# Reading the interface of a minibinder against a core-binding domain protein

The target was a core-binding (CB) domain-containing protein from Flavobacteriaceae, and the sequence used may be just one domain of it.

Target sequence: MIKNERKYLEWIERNGVGKNDYVASSTKSYISYLNTVSKLIGEDISEKNLYNESCVVEIANKLNGLRSEKSISNYKSALRQYATMVQNT

Starting 92-residue minibinder: SKKKVAAKKLVKLLDEYPDFGFAQIMEVFEAAGMPQKEIVKIGKKLEKESDKAKAKGVSEEEFLKGFFKKLRKAAKKLKSLSAEEIIALISQ

Predicted starting complex, target first:
Amino acid sequence: MIKNERKYLEWIERNGVGKNDYVASSTKSYISYLNTVSKLIGEDISEKNLYNESCVVEIANKLNGLRSEKSISNYKSALRQYATMVQNT
Amino acid sequence: SKKKVAAKKLVKLLDEYPDFGFAQIMEVFEAAGMPQKEIVKIGKKLEKESDKAKAKGVSEEEFLKGFFKKLRKAAKKLKSLSAEEIIALISQ
Repeated sequence: MIKNERKYLEWIERNGVGKNDYVASSTKSYISYLNTVSKLIGEDISEKNLYNESCVVEIANKLNGLRSEKSISNYKSALRQYATMVQNT
Repeated sequence: SKKKVAAKKLVKLLDEYPDFGFAQIMEVFEAAGMPQKEIVKIGKKLEKESDKAKAKGVSEEEFLKGFFKKLRKAAKKLKSLSAEEIIALISQ
């Protein structure tokens, strides 16, 4: 489960996901990515476990063997946005 | 072993996910019931073929659009798709 899901959605809609991301698709994808990560690691995504880059790396390492490298890179983008939201709100 | 996924469900999921990211297609396969081991295998093959295409001047986005098109077309013709059949599509 994703804690603060509405706040996260508003965050990525306002701040975007960058120059190469498709804002509407990326927003839906980022929610989907966090839900998938939560399922795969067996933990809720929250400010308690995802508040900085070290957390992003730690969570991504748990995905090894469960997803391939480019997929994990996609998940890391969504995780990093969540951590940035936590740091700035 | 659930190495096959229902084609009708796959088409429905592909229509709901317009994004062409690597993680996006793996989530589609997972939602369709593909086992994790097969998802990783498909993902590794997809990434390898994407890198080959990139070396020939085909962007990741263009490569994934082409794969999604082939996957959707195959799923409309069949009752089910196996991981092996999906992997074969990647190399076409």

The site was mostly helical. One target stretch offered S29, S32, Y33 and T36, while another ran from loop residues L66, R67 and S68 into a helix bearing K70, S71, N74 and Y75. The binder met them mainly with helices 2 and 3.

All structures and binding outcomes here were computed, not measured. Each step edited the best design so far, the incumbent, and was compared with it.

## Step 1: G43H

For the G43H variant, the predicted result was a large loss in binding relative to the incumbent. Binder G43, in helix 3, had only grazed target S68, and with histidine there the complex had no reliable arrangement. Glycine may have allowed a close approach that left no room for a ring.

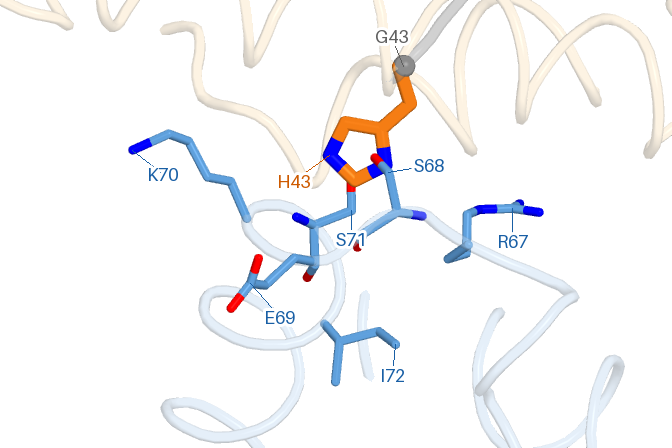
G43H overlaid on the earlier pose, with the old residue in gray, the new in orange and target R67 through I72 in blue. In every panel, a dashed line is a polar contact in that particular model; some don't hold up in repeat predictions, and the text doesn't count them.

## Step 2: E47S

The computed binding verdict on E47S was much worse. From helix 3, E47 had lain against target S68, E69 and K70, hydrogen bonding to S68 and the backbone of the other two. The variant could not be placed with confidence. Serine removed a like-charge pairing with target E69 but was probably too short to reach that backbone.

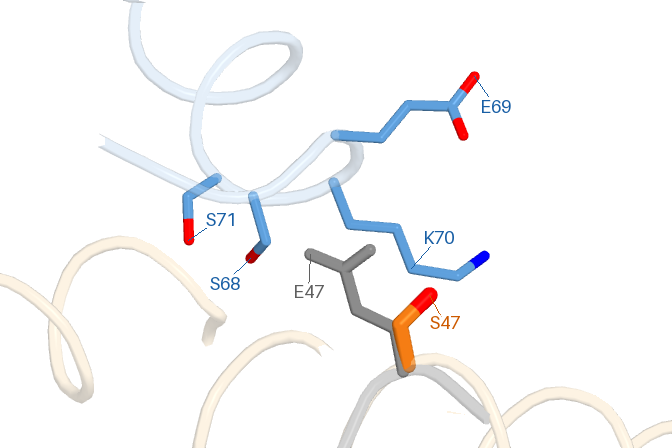
E47S overlaid on the earlier pose, beside target S68, E69, K70 and S71.

## Step 3: A23G and V40R

Introducing A23G and V40R sharply lowered predicted affinity. Binder A23, in helix 2, had nestled among target Y33, S71, N74 and Y75, while binder V40, in helix 3, touched target L66. No dependable pose remained. Glycine could have loosened both helix and packing, or arginine could have been repelled by target R67.

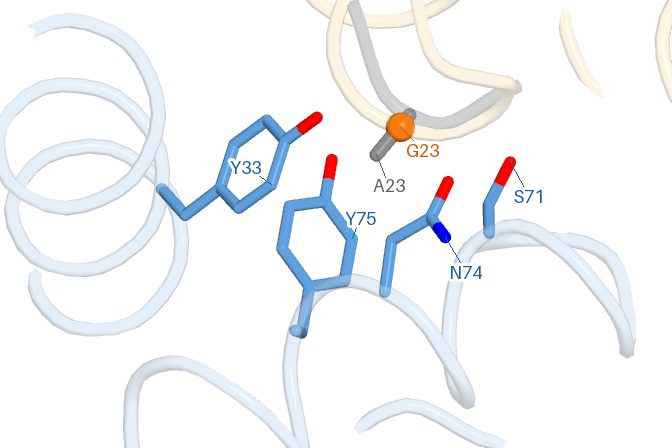
A23G overlaid on the earlier pose, among target Y33, S71, N74 and Y75.

## Step 4: G21R and K44Q

With G21R and K44Q, modelled binding showed a gain over the incumbent. The binder's loop residue G21 had only brushed target N74. Arginine packed against it, formed a salt bridge with target D21 and hydrogen bonded to target S26. Binder position 44, in helix 3, skimmed target S68 before and after, and binder F22 lost a backbone hydrogen bond to target S71.

The new contacts suggested arginine as the contributor, although this step did not separate the edits. Both were carried forward.

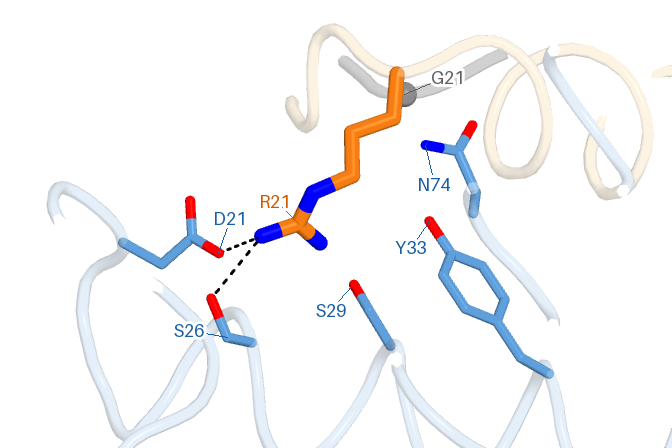
G21R in the binder, with target D21, S26, S29, Y33 and N74.

## Step 5: F22A and A23E

The verdict for F22A with A23E was far weaker predicted binding. In helix 2, F22 had leaned on target K70, and both edited residues had made backbone hydrogen bonds to target N74. The variant had no convincing pose. Losing the ring, or forcing a charge into alanine's snug space, could each have been responsible.

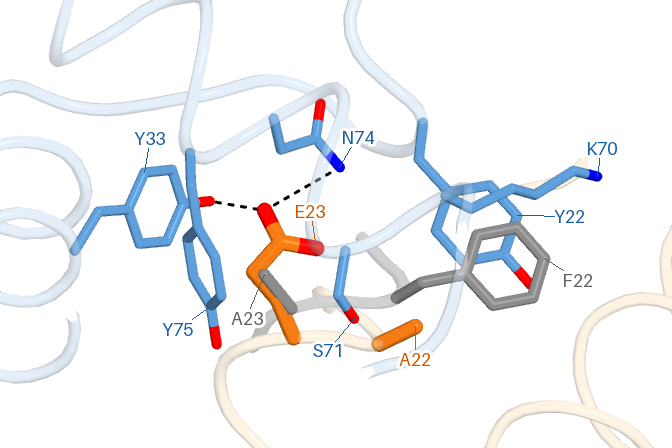
F22A and A23E, with target Y33, K70, S71, N74 and Y75.

## Step 6: F22V

Introducing F22V alone greatly reduced expected affinity. Valine still touched target K70, but the backbone hydrogen bond to target N74 disappeared. Hydrophobicity was apparently not enough: a short, branched side chain probably covered the lysine's aliphatic stem less well than a flat ring.

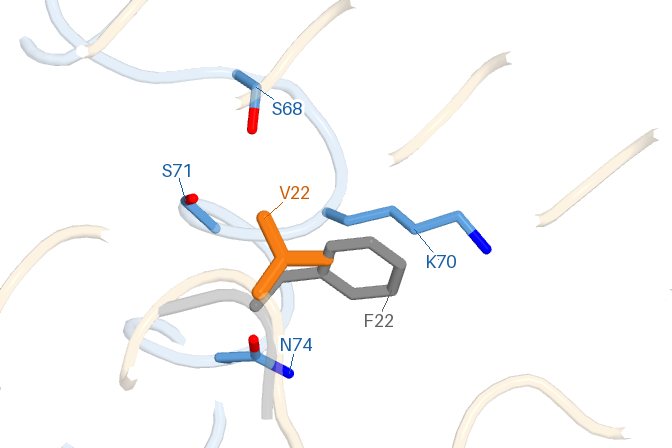
F22V, with target S68, K70, S71 and N74.

## Step 7: Q24N

For Q24N, the computed result was a binding gain over the incumbent. Glutamine at this helix 2 position had hydrogen bonded to target S29. Asparagine kept that bond and added both packing and a hydrogen bond with target Y33, while binder V40 picked up target R67. The shorter side chain seemed to position the same amide better, and Q24N was carried forward.

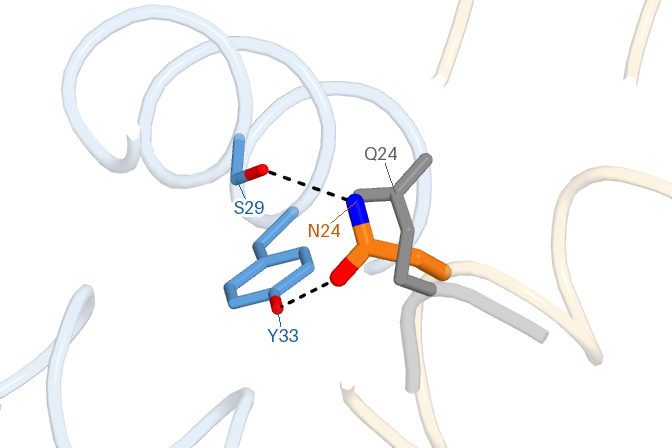
Q24N, with target S29 and Y33.

## Step 8: A23L and Q36M

Predicted binding worsened severely with A23L and Q36M. In helix 3, Q36 had touched target L66 and hydrogen bonded to target R67, a bond methionine would replace poorly. Leucine may also have overfilled the space beside target Y33 and Y75. With no trustworthy pose, neither edit could be singled out.

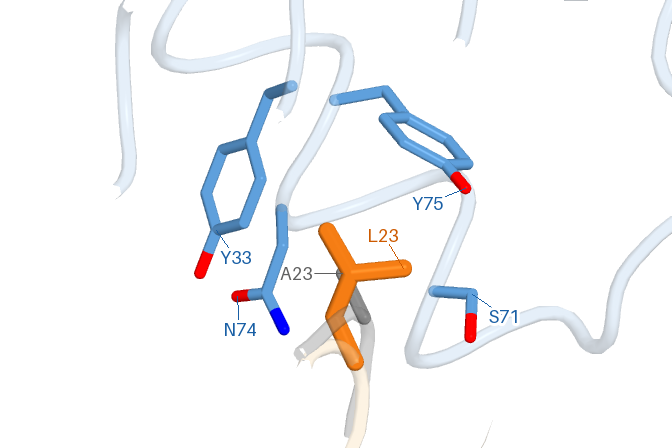
A23L, with target Y33, S71, N74 and Y75.

## Step 9: R21V

Putting R21V into the binder loop cut modelled affinity steeply. The incumbent's arginine had paired with target D21 and rested against target V23, whereas valine left the docking uncertain. Since glycine had supported a pose without that salt bridge, valine's branching may also have strained the loop.

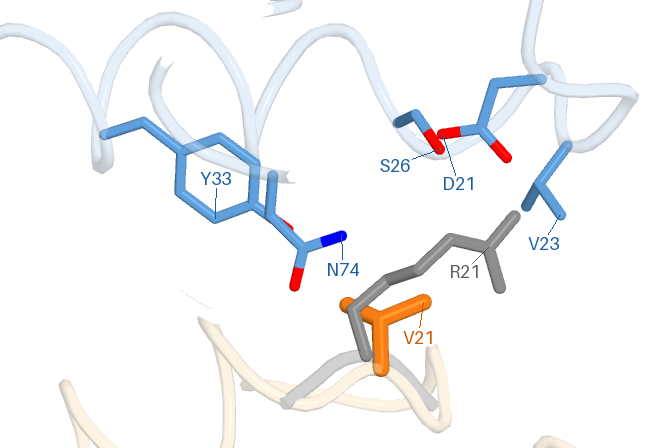
R21V overlaid on the earlier pose, with target D21, V23, S26, Y33 and N74.

## Step 10: D19E and V40K

The D19E and V40K variant showed a large predicted loss in binding. Loop residue D19 had contacted target S25 and hydrogen bonded to target S29, and binder V40 had sat against target L66 and R67. No clear binding mode emerged. Glutamate may have overshot, or lysine may have put positive charge too near target R67, as suspected for V40R.

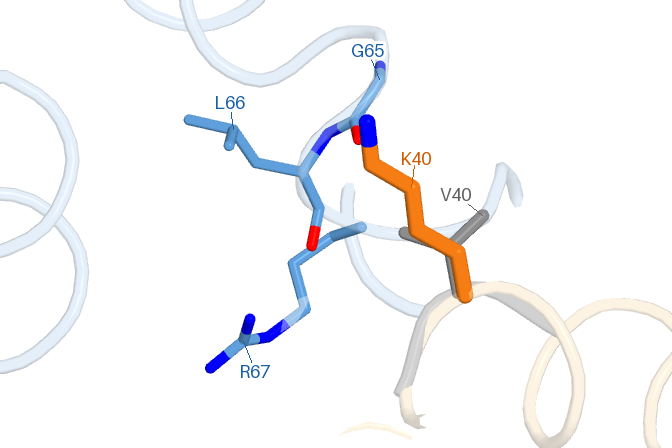
V40K overlaid on the earlier pose, with target G65, L66 and R67.

## Step 11: E30W and D51Q

The computed verdict on E30W with D51Q was much poorer binding. Binder E30 (helix 2) and D51 (helix 3) had formed salt bridges with target R67 and K70, respectively. The variant lacked a reliable pose, plausibly from lost charge pairing, though tryptophan's bulk could also have mattered.

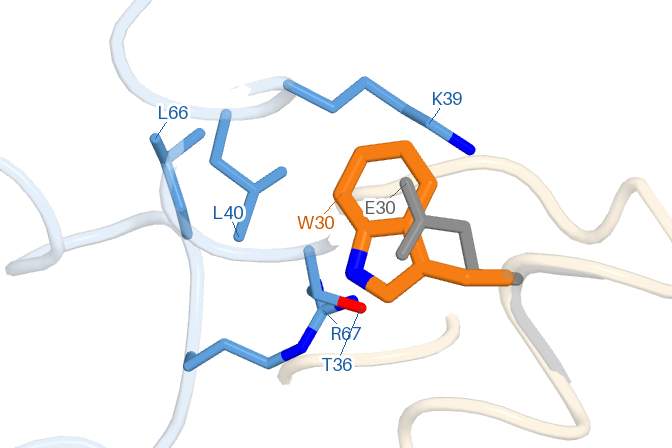
E30W overlaid on the earlier pose, with target T36, K39, L40, L66 and R67.

## Step 12: K52F and A55K

Introducing K52F and A55K left predicted affinity about the same. Neither helix 3 position consistently touched the target, before or after, which probably explained the tolerance. Elsewhere, binder Y17 and E27 gained hydrogen bonds to target S32 and Y75, respectively, while binder D19 lost its bond to target S29. The edits were not kept.

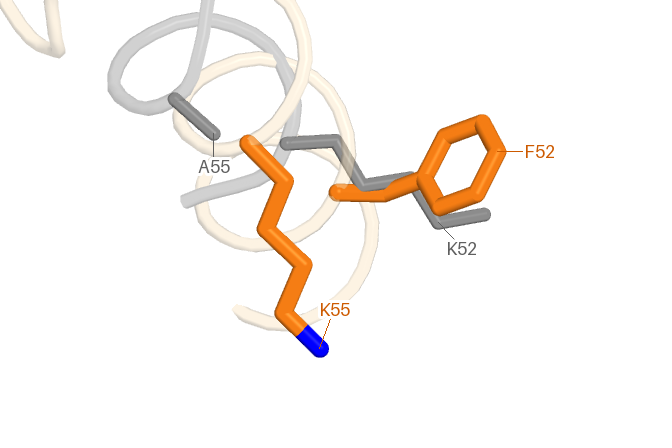
K52F and A55K, with no target residue near enough to draw.

## Step 13: M26Q

For M26Q, modelled binding came out roughly level with the incumbent. In helix 2, glutamine preserved methionine's contact with target R67 and also reached target S71, so similar length may have sufficed. Binder Y17 and F22 gained hydrogen bonds to the target, while binder E16 and D19 lost theirs. The incumbent kept M26.

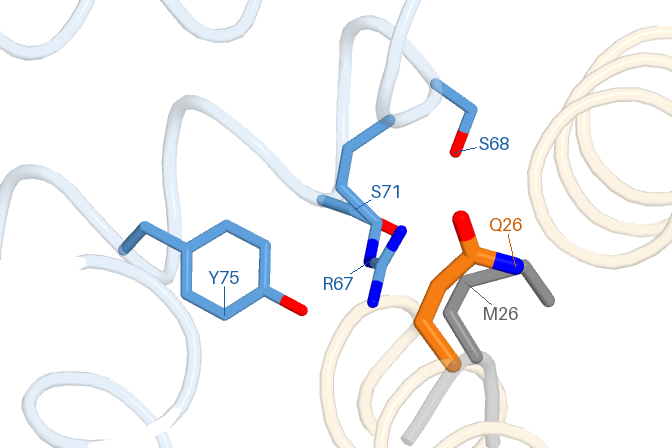
M26Q, with target R67, S68, S71 and Y75.

## Step 14: F22E and I39E

The predicted binding verdict for F22E with I39E was far worse. Binder E22 still touched target K70 and hydrogen bonded to target S68 and S71, but lacked the backbone bond to target N74. In helix 3, E39 replaced isoleucine's packing against target R67 with a salt bridge, and binder V40 lost contact with that arginine. The new polar bonds perhaps failed to repay the cost of stripping water from the carboxylates.

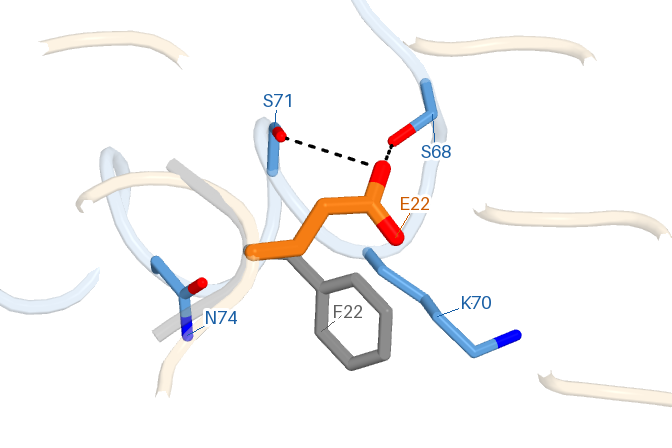
F22E, with target S68, K70, S71 and N74.

## Step 15: F22Q

Introducing F22Q lowered computed affinity by a wide margin. Glutamine touched target K70 and hydrogen bonded to target S68, but the backbone bond to target N74 vanished again. Binder E47 also lost its bond to target S68, and binder E60 its salt bridge to target K70. New contacts from binder Y17 and P18 apparently did not compensate. As with valine, the likeliest missing feature was the ring.

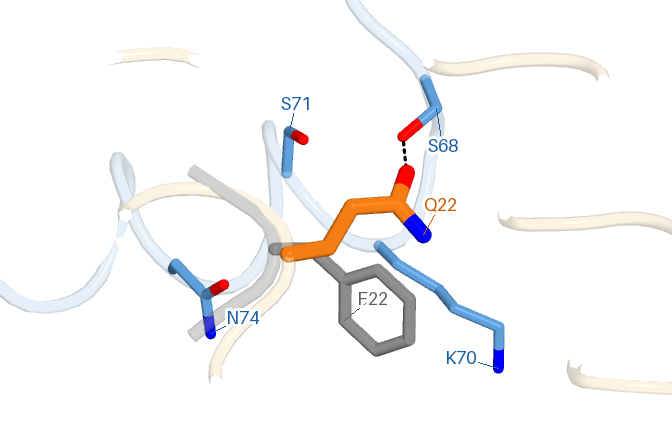
F22Q, with target S68, K70, S71 and N74.

## Step 16: E30R and Q44F

With E30R and Q44F, the expected result was a heavy loss in binding. E30R turned a salt-bridge partner of target R67 into a like charge, and Q44F added bulk where the binder had only skimmed target S68. The pose became uncertain. Repulsion was a plausible cause, but crowding could not be excluded.

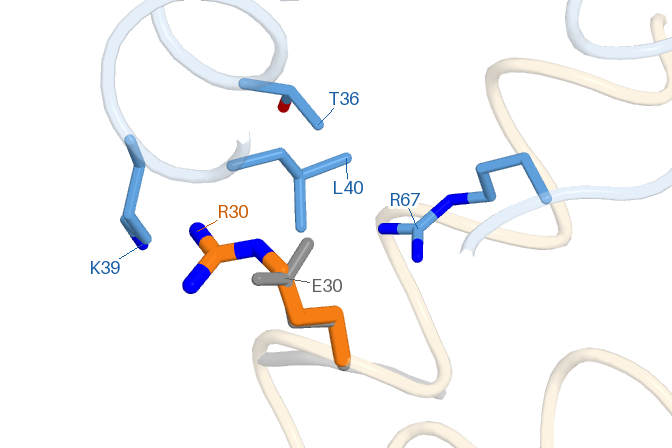
E30R overlaid on the earlier pose, with target T36, K39, L40 and R67.

## What the predictions favored

The best design was the incumbent from step 7, carrying G21R, K44Q and Q24N. Its predicted binding was far better than the start's, with a confidently modelled interface.

Final sequence: SKKKVAAKKLVKLLDEYPDFRFANIMEVFEAAGMPQKEIVKIGQKLEKESDKAKAKGVSEEEFLKGFFKKLRKAAKKLKSLSAEEIIALISQ

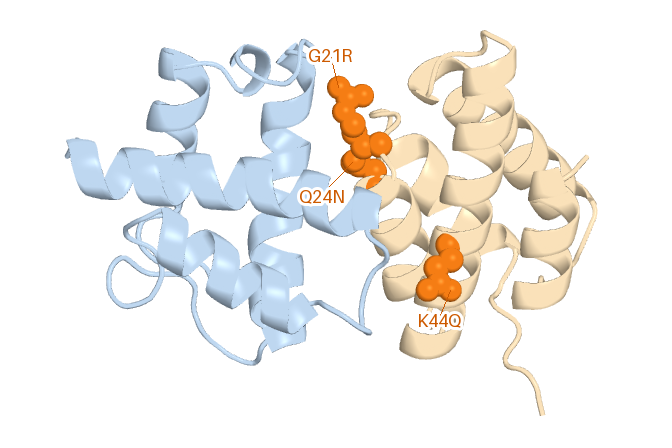
The final complex, with the target pale blue, the binder pale orange and side chains that differ from the start as orange spheres.

At the centre of the interface, the predictions favored phenylalanine at binder position 22 against target K70, and asparagine at 24 bridging target S29 and Y33. In the adjoining binder loop, they favored arginine at 21 reaching target D21. Alanine appeared to suit binder position 23, although it was never edited alone.

In helix 3, they favored glycine over histidine at 43, and glutamate at 47 to reach the target backbone. Binder E30, Q36, I39 and V40 surrounded target R67 with an acid, an amide and hydrophobic packing, while binder D51 and E60 paired with target K70. Support for those residues came only from paired edits or, for E60, contacts alone. Binder positions 26, 52 and 55 tolerated the edits tried.

The predictions argued against replacing the binder's ring at 22, shortening 47 or placing valine at 21. More tentatively, they disfavored bulk at 23 and positive charge at 30 or 40, next to target R67.